# Exploring side-chain swaps in a minibinder for a PqqD family protein

The target was a PqqD family protein from Sellimonas: MRLKDELMIHKVSDETVVVPTGKLSIEFQGIIRNNETAGFIMELLKDDRTEEELVDEVLCVYDADRETVSRDVHRIVLMLEKEGLLQ

The starting design was a minibinder of 94 residues: SEEMEYIEYDDGTLVPFFTKKMKKILKIYQNIREFIEENRELLKKLGLSDKEIERLFEILDIFFSTLIYLEYLKLKKKGGKKKIKKKNKKKEKN

The predicted pose of the binder on its target:
Amino acid sequence: MRLKDELMIHKVSDETVVVPTGKLSIEFQGIIRNNETAGFIMELLKDDRTEEELVDEVLCVYDADRETVSRDVHRIVLMLEKEGLLQ
Amino acid sequence: SEEMEYIEYDDGTLVPFFTKKMKKILKIYQNIREFIEENRELLKKLGLSDKEIERLFEILDIFFSTLIYLEYLKLKKKGGKKKIKKKNKKKEKN
């Protein structure tokens, strides 16, 4: 799974803001503001990743348990799918 | 100042809808994008390559996203804690 190419990512400090461009900006008229961890996942999704790969990368960087990370990754993926933001 | 509508997800992520001002910026951006696409063949006749035309779109897209981001930052600074609308306004695909 990978983010649509029309999504522009702006990273400032501990916040990530994702803005739709092109044809996607007609279908999704809003921005995504993410905390640090969600923003890290967004950056990883610039490339094709599985949920397991996302979980592994988050666990390599953040001190958290796998069950919590796995649940949070799954929630984010479901949100991205619902909003039509994955390709 | 304009209020921002948004959707809150389970992980605390907020997806603000575009404000009136952001929608104006979006309309202008889309008009410019459409103008470039409608005149693609004219631009080629004037000497632009396909690659150069795609670079125009890239620059325009970056400029648009930056304007939206800057507008978001203005609202964030002015608002402090804005009232959160609990009414779900996400697009209805069902």

The site centred on the target's strands and neighbouring loops. The binder's second strand paired with the backbone of target Ile31 and Arg33. Its first helix lay against target Gly22, Ser25, Ile26 and Gln29, while its second covered a surface including target Met8, His10, Val17 and Val19.

All structures and outcomes here are a structural model's predictions, plausible but not checked by experiment. Each trial applied two swaps to the running best, initially the starting design. Residues belong to the binder unless marked as the target's.

## Trial 1: Pro16 to Tyr and Glu92 to Leu

Pro16, in the second strand, touched target Ile31 and shared a backbone hydrogen bond with it. Glu92, in the third helix, had no lasting contact. The swaps were predicted to boost binding greatly, and this design became the running best.

Tyr16 kept the backbone bond and leaned on target Arg33, while Leu92 met target Phe28. Proline lacks a backbone NH and suits strands poorly, so removing it may have helped, as may the new hydrophobic contact.

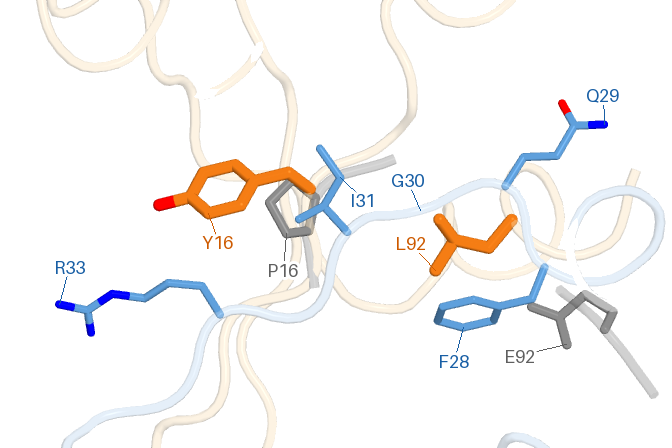
Pro16 to Tyr and Glu92 to Leu near target Phe28, Ile31 and Arg33, with old side chains gray, new ones orange and target residues blue. Here and below, any dashes link polar atoms that lie close in one sampled model; the discussion ignores those that don't recur across predictions.

## Trial 2: Tyr16 to Trp and Gln30 to Thr

Tyr16 rested on target Arg33, and Gln30, in the first helix, hydrogen-bonded to target Gly22 and Ser25. The modelled interaction got weaker. Trp16 lay against target Ile31 instead, and Thr30 still touched target Ile26 but made neither hydrogen bond. Threonine was probably too short, though tryptophan's bulk may also have mattered.

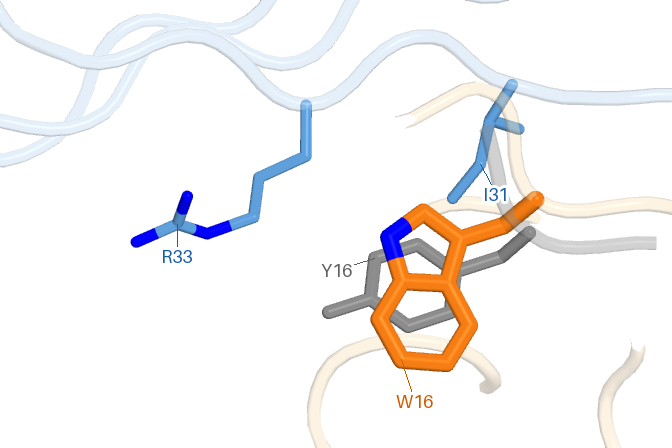
Tyr16 to Trp beside target Ile31 and Arg33.

## Trial 3: Tyr16 to Gly and Thr66 to Tyr

These swaps removed the ring lying on target Arg33 and enlarged Thr66, a second-helix residue that grazed target His10. Predicted binding held steady, so neither was kept. Gly16 preserved the backbone bond, and Tyr66 settled against target His10. Unless the swaps offset each other, the ring at position 16 was dispensable.

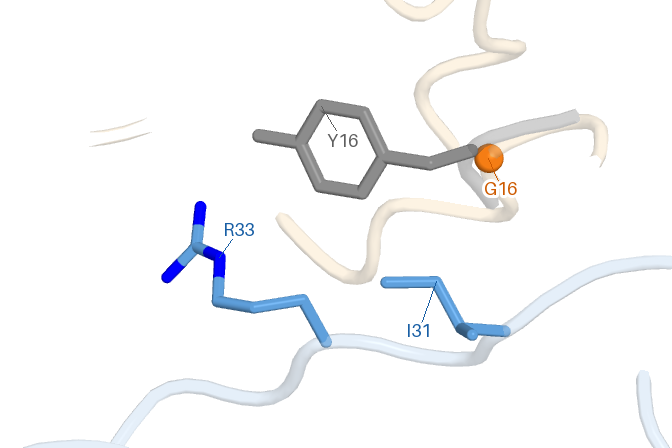
Tyr16 to Gly beside target Ile31 and Arg33.

## Trial 4: Leu14 to Glu and Leu92 to Glu

Leu14, in the second strand, touched target Arg33 and paired with its backbone, while Leu92 covered target Phe28. The modelled interaction was about the same. Glu14 added a salt bridge to that arginine, and Glu92 lost contact. Either these effects cancelled or both were minor.

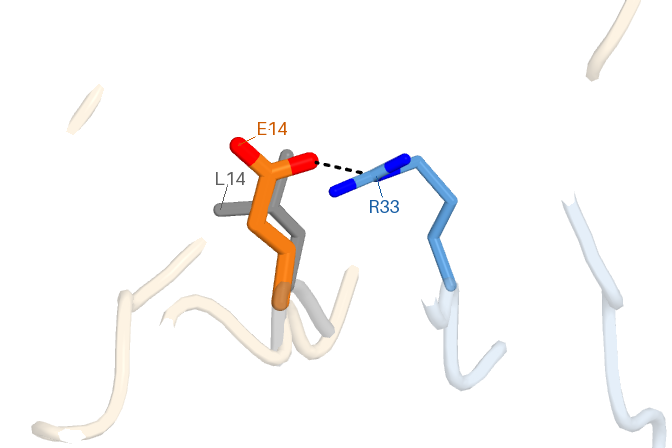
Leu14 to Glu next to target Arg33.

## Trial 5: Tyr9 to Phe and Leu26 to Phe

Tyr9, in the first strand, touched target Met79 and hydrogen-bonded to target Glu83. Leu26, in the first helix, sat against target Ser25 and Gln29. The result was a large predicted loss.

Phe9 came away from the target, and Thr13 lost its hydrogen bond to target Asn34, while Phe26 kept leucine's partners. The missing hydroxyl or the added bulk at position 26 may have disturbed the fit.

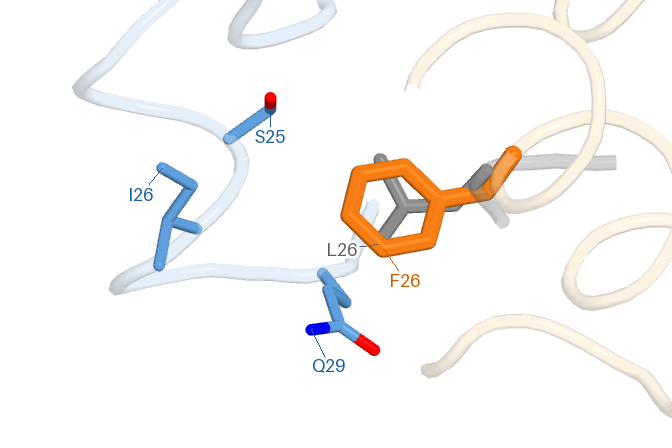
Leu26 to Phe near target Ser25, Ile26 and Gln29.

## Trial 6: Asp61 to Phe and Ile62 to His

In the second helix, Asp61 touched target Thr21 and Ile62 touched target Met8. Replacing them was predicted to diminish binding sharply. The binder shifted, with Phe61 against target Met8, Ile9, His10 and Val19, and His62 against target His10. The rings may have been too bulky for the original arrangement.

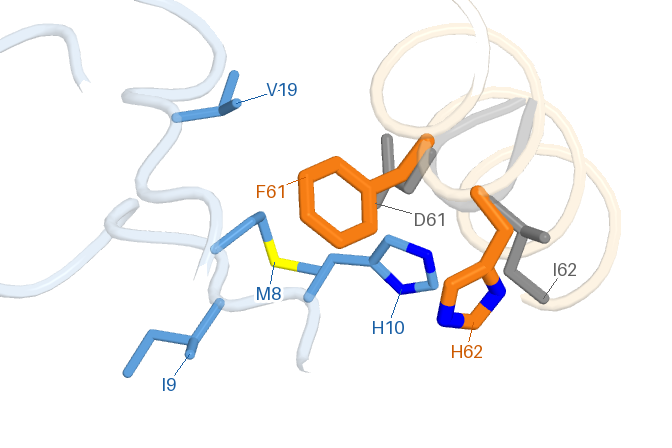
Asp61 to Phe and Ile62 to His near target Met8, His10 and Val19, with the old binder overlaid on the new pose.

## Trial 7: Leu14 to Glu and Tyr16 to Leu

Both original strand residues leaned on target Arg33. Swapping them left predicted binding essentially unchanged. Glu14 again formed its salt bridge, and Leu16 touched target Ile31 and Arg33. With glycine and leucine both tolerated at position 16, avoiding proline seemed more important than having tyrosine.

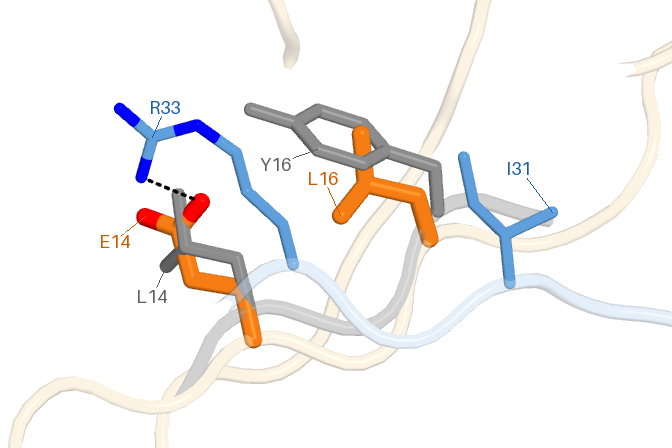
Leu14 to Glu and Tyr16 to Leu beside target Ile31 and Arg33.

## Trial 8: Tyr9 to Phe and Tyr69 to Glu

Tyr9 contacted target Met79 and Glu83, while Tyr69, in the second helix, covered target His10, Val12 and Val17. There was no clear predicted gain or loss. Glu69 hydrogen-bonded to target His10, perhaps making up for lost packing. Phe9 stayed against its partners this time, suggesting that the missing hydroxyl alone did not explain trial 5.

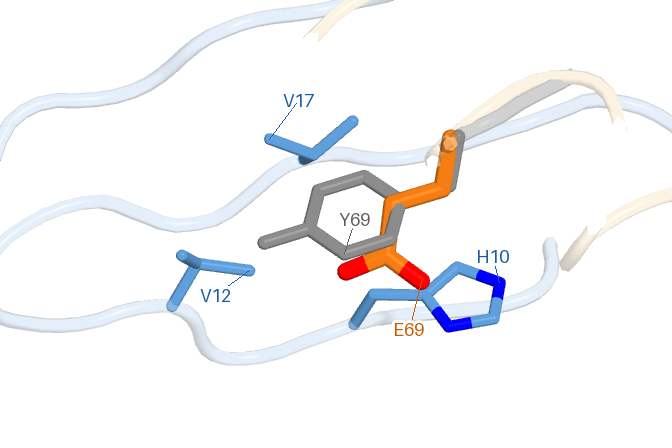
Tyr69 to Glu near target His10, Val12 and Val17.

## Trial 9: Ile62 to Lys and Leu92 to Asn

Ile62 and Leu92 made hydrophobic contacts with target Met8 and Phe28, respectively. The modelled interaction hardly changed. Lys62 still touched the methionine, probably through its hydrocarbon stem, while Asn92 had no stable partner. As in trial 4, the contact from position 92 appeared optional.

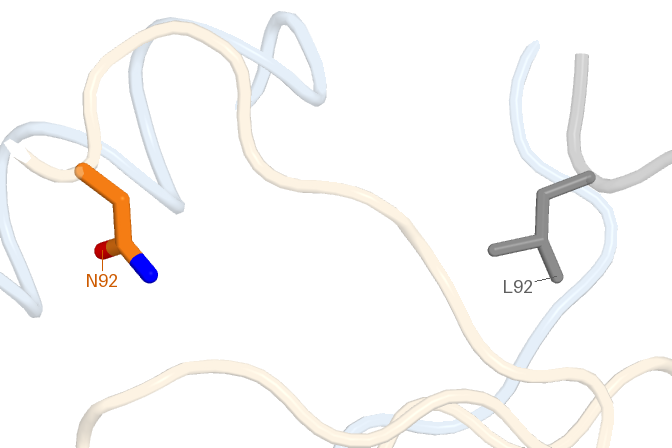
Leu92 to Asn, with the old binder overlaid on the new pose and no target residue near enough to draw.

## Trial 10: Asp11 to Pro and Leu14 to Phe

Asp11, in the loop between the strands, touched target Ile76, and Leu14 lay along target Arg33. Predicted binding stayed level. Phe14 kept leucine's contacts, while Pro11 lost touch and Gly12 gained a backbone hydrogen bond to target Asn35. Position 14 seemed tolerant, perhaps because its backbone bond survived each replacement.

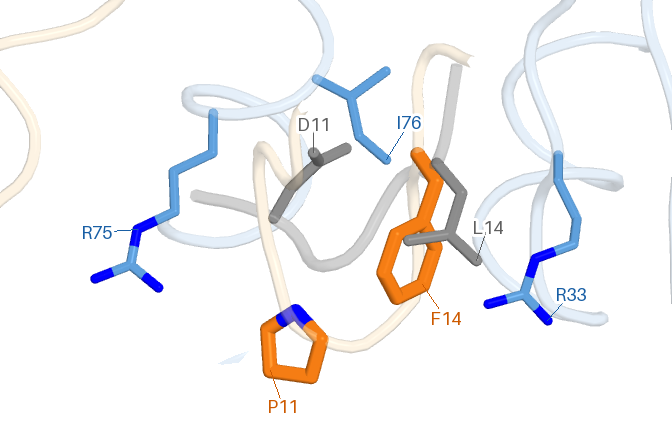
Asp11 to Pro and Leu14 to Phe near target Arg33, Arg75 and Ile76.

## Trial 11: Leu26 to Tyr and Tyr29 to Thr

Leu26 touched target Ser25 and Gln29. One turn along, Tyr29 rested on target Thr21 and hydrogen-bonded to the backbone of target Gly22. The modelled interaction got much weaker.

Tyr26 now met target Ser25 and Ile26, Thr29 lost contact, and Gln30 lost its hydrogen bonds. Extra bulk at position 26, shorter reach at position 29, or both probably disrupted this polar network.

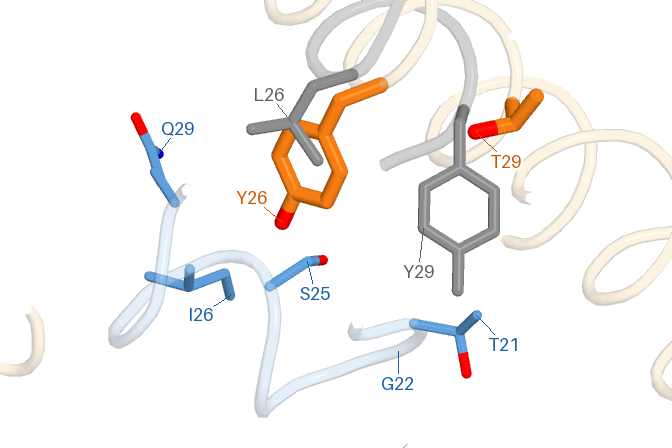
Leu26 to Tyr and Tyr29 to Thr near target Thr21, Gly22, Ser25, Ile26 and Gln29.

## Trial 12: Asp61 to Asn and Lys93 to Leu

Asp61 touched target Thr21, and Lys93, in the third helix, hydrogen-bonded to the backbone of target Glu83. The swaps made little difference to predicted binding. Asn61 kept its contact, while Leu93 only brushed target Glu27. Neither original charge appeared essential.

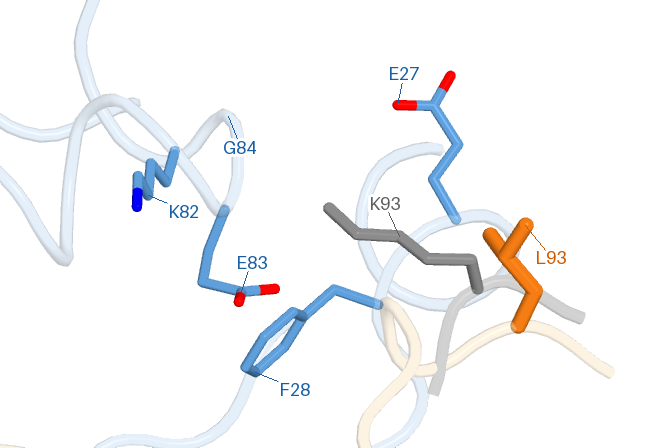
Lys93 to Leu near target Glu27, Phe28 and Glu83.

## Trial 13: Met22 to Phe and Lys89 to Arg

Met22, in the first helix, touched target Ile31, while Lys89, in the third, sat near the similarly charged target Lys82. A predicted loss followed. Arg89 formed a salt bridge with target Glu83, but Phe22 lost contact, and Phe18 and Gln30 each gave up some of theirs. A rigid ring may have fitted less well than flexible methionine.

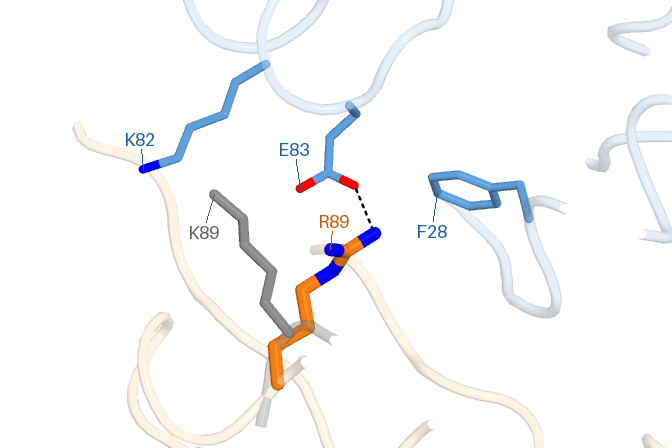
Lys89 to Arg near target Phe28, Lys82 and Glu83.

## Trial 14: Ser65 to Tyr and Lys93 to Arg

Ser65, in the second helix, touched target Met8 and Val19 and hydrogen-bonded to target His10. Lys93 bonded to target Glu83. Modelled binding remained similar. Tyr65 lay against serine's former partners, possibly trading hydrogen bonding for packing, and Arg93 merely grazed target Gln29.

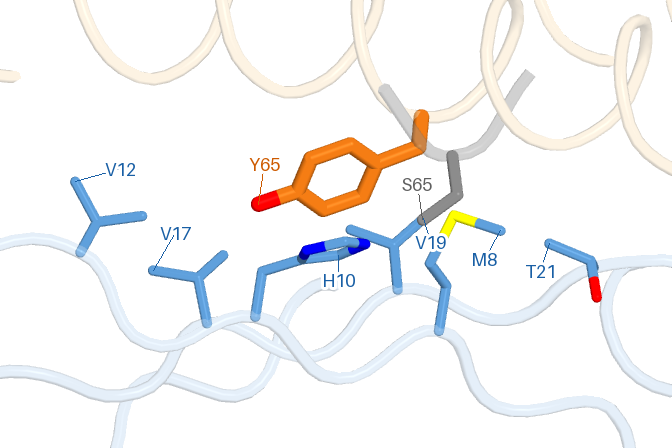
Ser65 to Tyr near target Met8, His10 and Val19.

## Trial 15: Tyr72 to Ala and Lys93 to Phe

Tyr72, in the second helix, hydrogen-bonded to target Glu15 and covered target Val17 and Ile31. Lys93 reached the backbone of target Glu83. The pair was predicted to diminish binding.

Ala72 scarcely reached target Ile31 and Arg33, and Phe93 found no lasting partner. Since other swaps at position 93 had been tolerated, losing the tyrosine was the likelier cause.

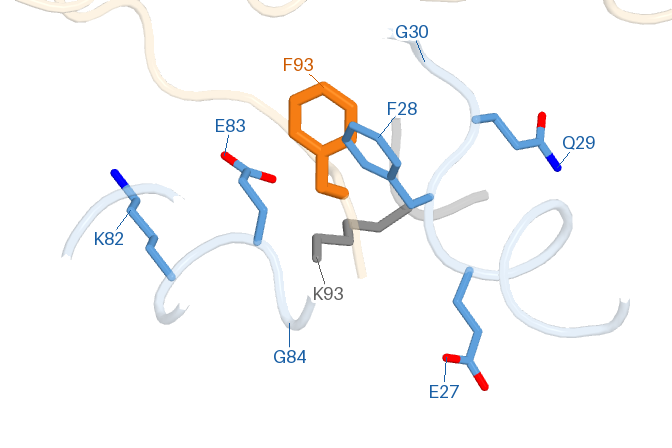
Lys93 to Phe near target Glu27, Phe28 and Glu83.

## Trial 16: Val15 to Ala and Tyr72 to Met

Val15, in the second strand, touched target Phe28, while Tyr72 spanned target Glu15, Val17 and Ile31. The modelled interaction weakened. Ala15 only skimmed target Ile31 and Ile32. Met72 retained the hydrophobic contacts and added target Arg33, but lacked the hydrogen bond. Reduced strand packing or the missing hydroxyl could explain the loss.

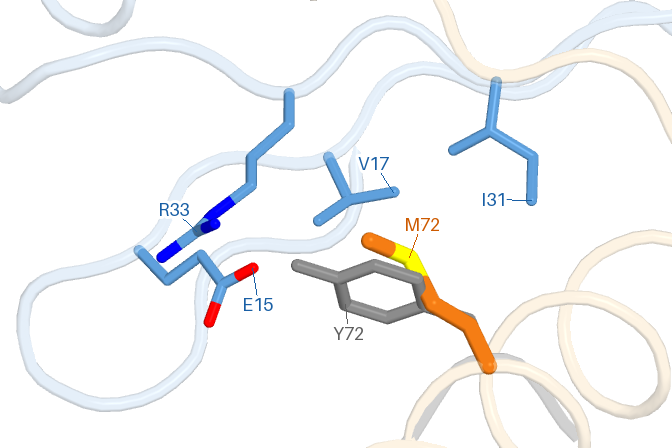
Tyr72 to Met among target Glu15, Val17, Ile31 and Arg33.

## Trial 17: Asp61 to Asn and Ile62 to Leu

Asp61 and Ile62 rested on target Thr21 and Met8, respectively. Predicted binding was about as before. Asn61 held its contact, while Leu62 nearly lost its own, suggesting that close packing at position 62 was not critical.

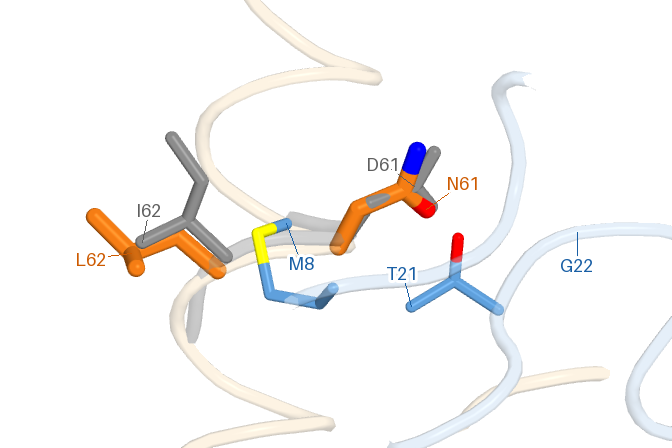
Asp61 to Asn and Ile62 to Leu near target Met8, Thr21 and Gly22.

## Trial 18: Asp61 to Asn and Phe64 to Met

Both original residues touched target Thr21 from the second helix. This combination brought a predicted loss. Both replacements kept that contact, but Gln30 slipped off target Ile26, and Ile62 off target Met8. Asn61 had been tolerated twice, so the ring of Phe64 probably mattered, perhaps by bracing the helices.

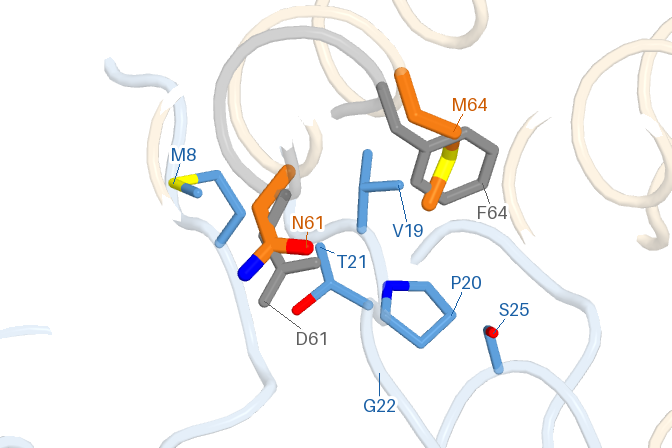
Asp61 to Asn and Phe64 to Met near target Met8, Val19 and Thr21.

## Trial 19: Asp11 to Glu and Lys93 to Met

Asp11 touched target Ile76, and Lys93 hydrogen-bonded to the backbone of target Glu83. The modelled interaction got stronger, making this the running best.

Glu11 had no lasting contact, and Met93 only brushed target Glu27. Elsewhere, Gly12 gained a backbone hydrogen bond to target Asn35, Tyr16 settled on target Ile31, and Tyr72 on target Glu15. Extended strand pairing may have helped, but the same bond appeared without a gain in trial 10, so the contacts do not fully explain the result.

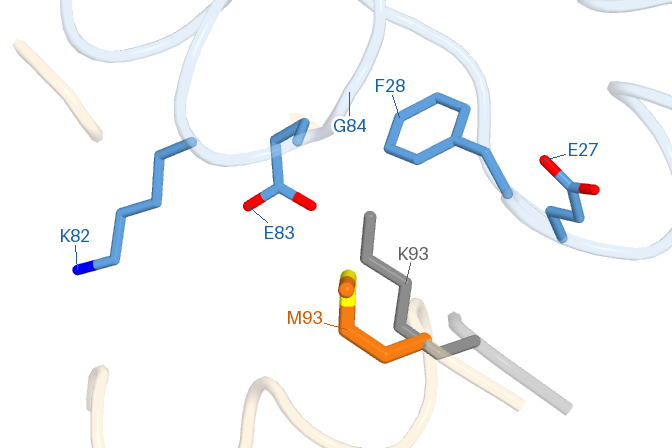
Lys93 to Met near target Glu27, Phe28 and Glu83.

## The final design

The best design overall came from trial 19 and carried Asp11 to Glu, Pro16 to Tyr, Glu92 to Leu and Lys93 to Met. Together they gave a large predicted gain over the start, with a confidently modelled interface.

Its sequence was: SEEMEYIEYDEGTLVYFFTKKMKKILKIYQNIREFIEENRELLKKLGLSDKEIERLFEILDIFFSTLIYLEYLKLKKKGGKKKIKKKNKKKLMN

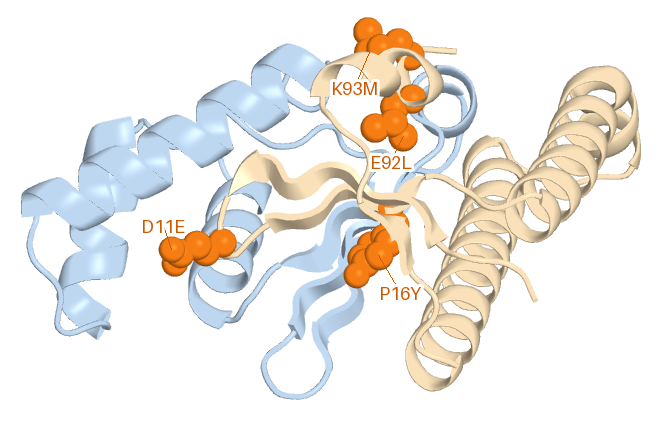
The final complex, with the target pale blue, the binder pale orange and side chains that differ from the start as orange spheres.

## What this target wants from a binder

Because swaps came in pairs, preferences at single positions are inferences. The predictions favor backbone pairing from binder positions 12, 14, 16 and 18 to target Asn35, Arg33, Ile31 and Gln29. Positions 14 and 16 accept varied side chains, though proline at 16 seems best avoided. Val15 and Phe18 supply hydrophobic packing alongside, and an aromatic ring at position 9 can cover target Met79.

Around target Thr21 and Gly22, the predictions favor the long hydrogen-bonding side chains of Tyr29 and Gln30, an aromatic Phe64, and nonaromatic hydrophobic residues at positions 22 and 26. At position 72 they favor tyrosine, which offers a ring to target Val17 and Ile31 and a hydroxyl to target Glu15, also the salt-bridge partner of Lys76.

Positions 65, 69, 92 and 93 appear more permissive. The predictions argue against putting rings at both 61 and 62, shortening 29 or 30, or counting on an added salt bridge, since those formed with target Arg33 and Glu83 came with no net predicted gain.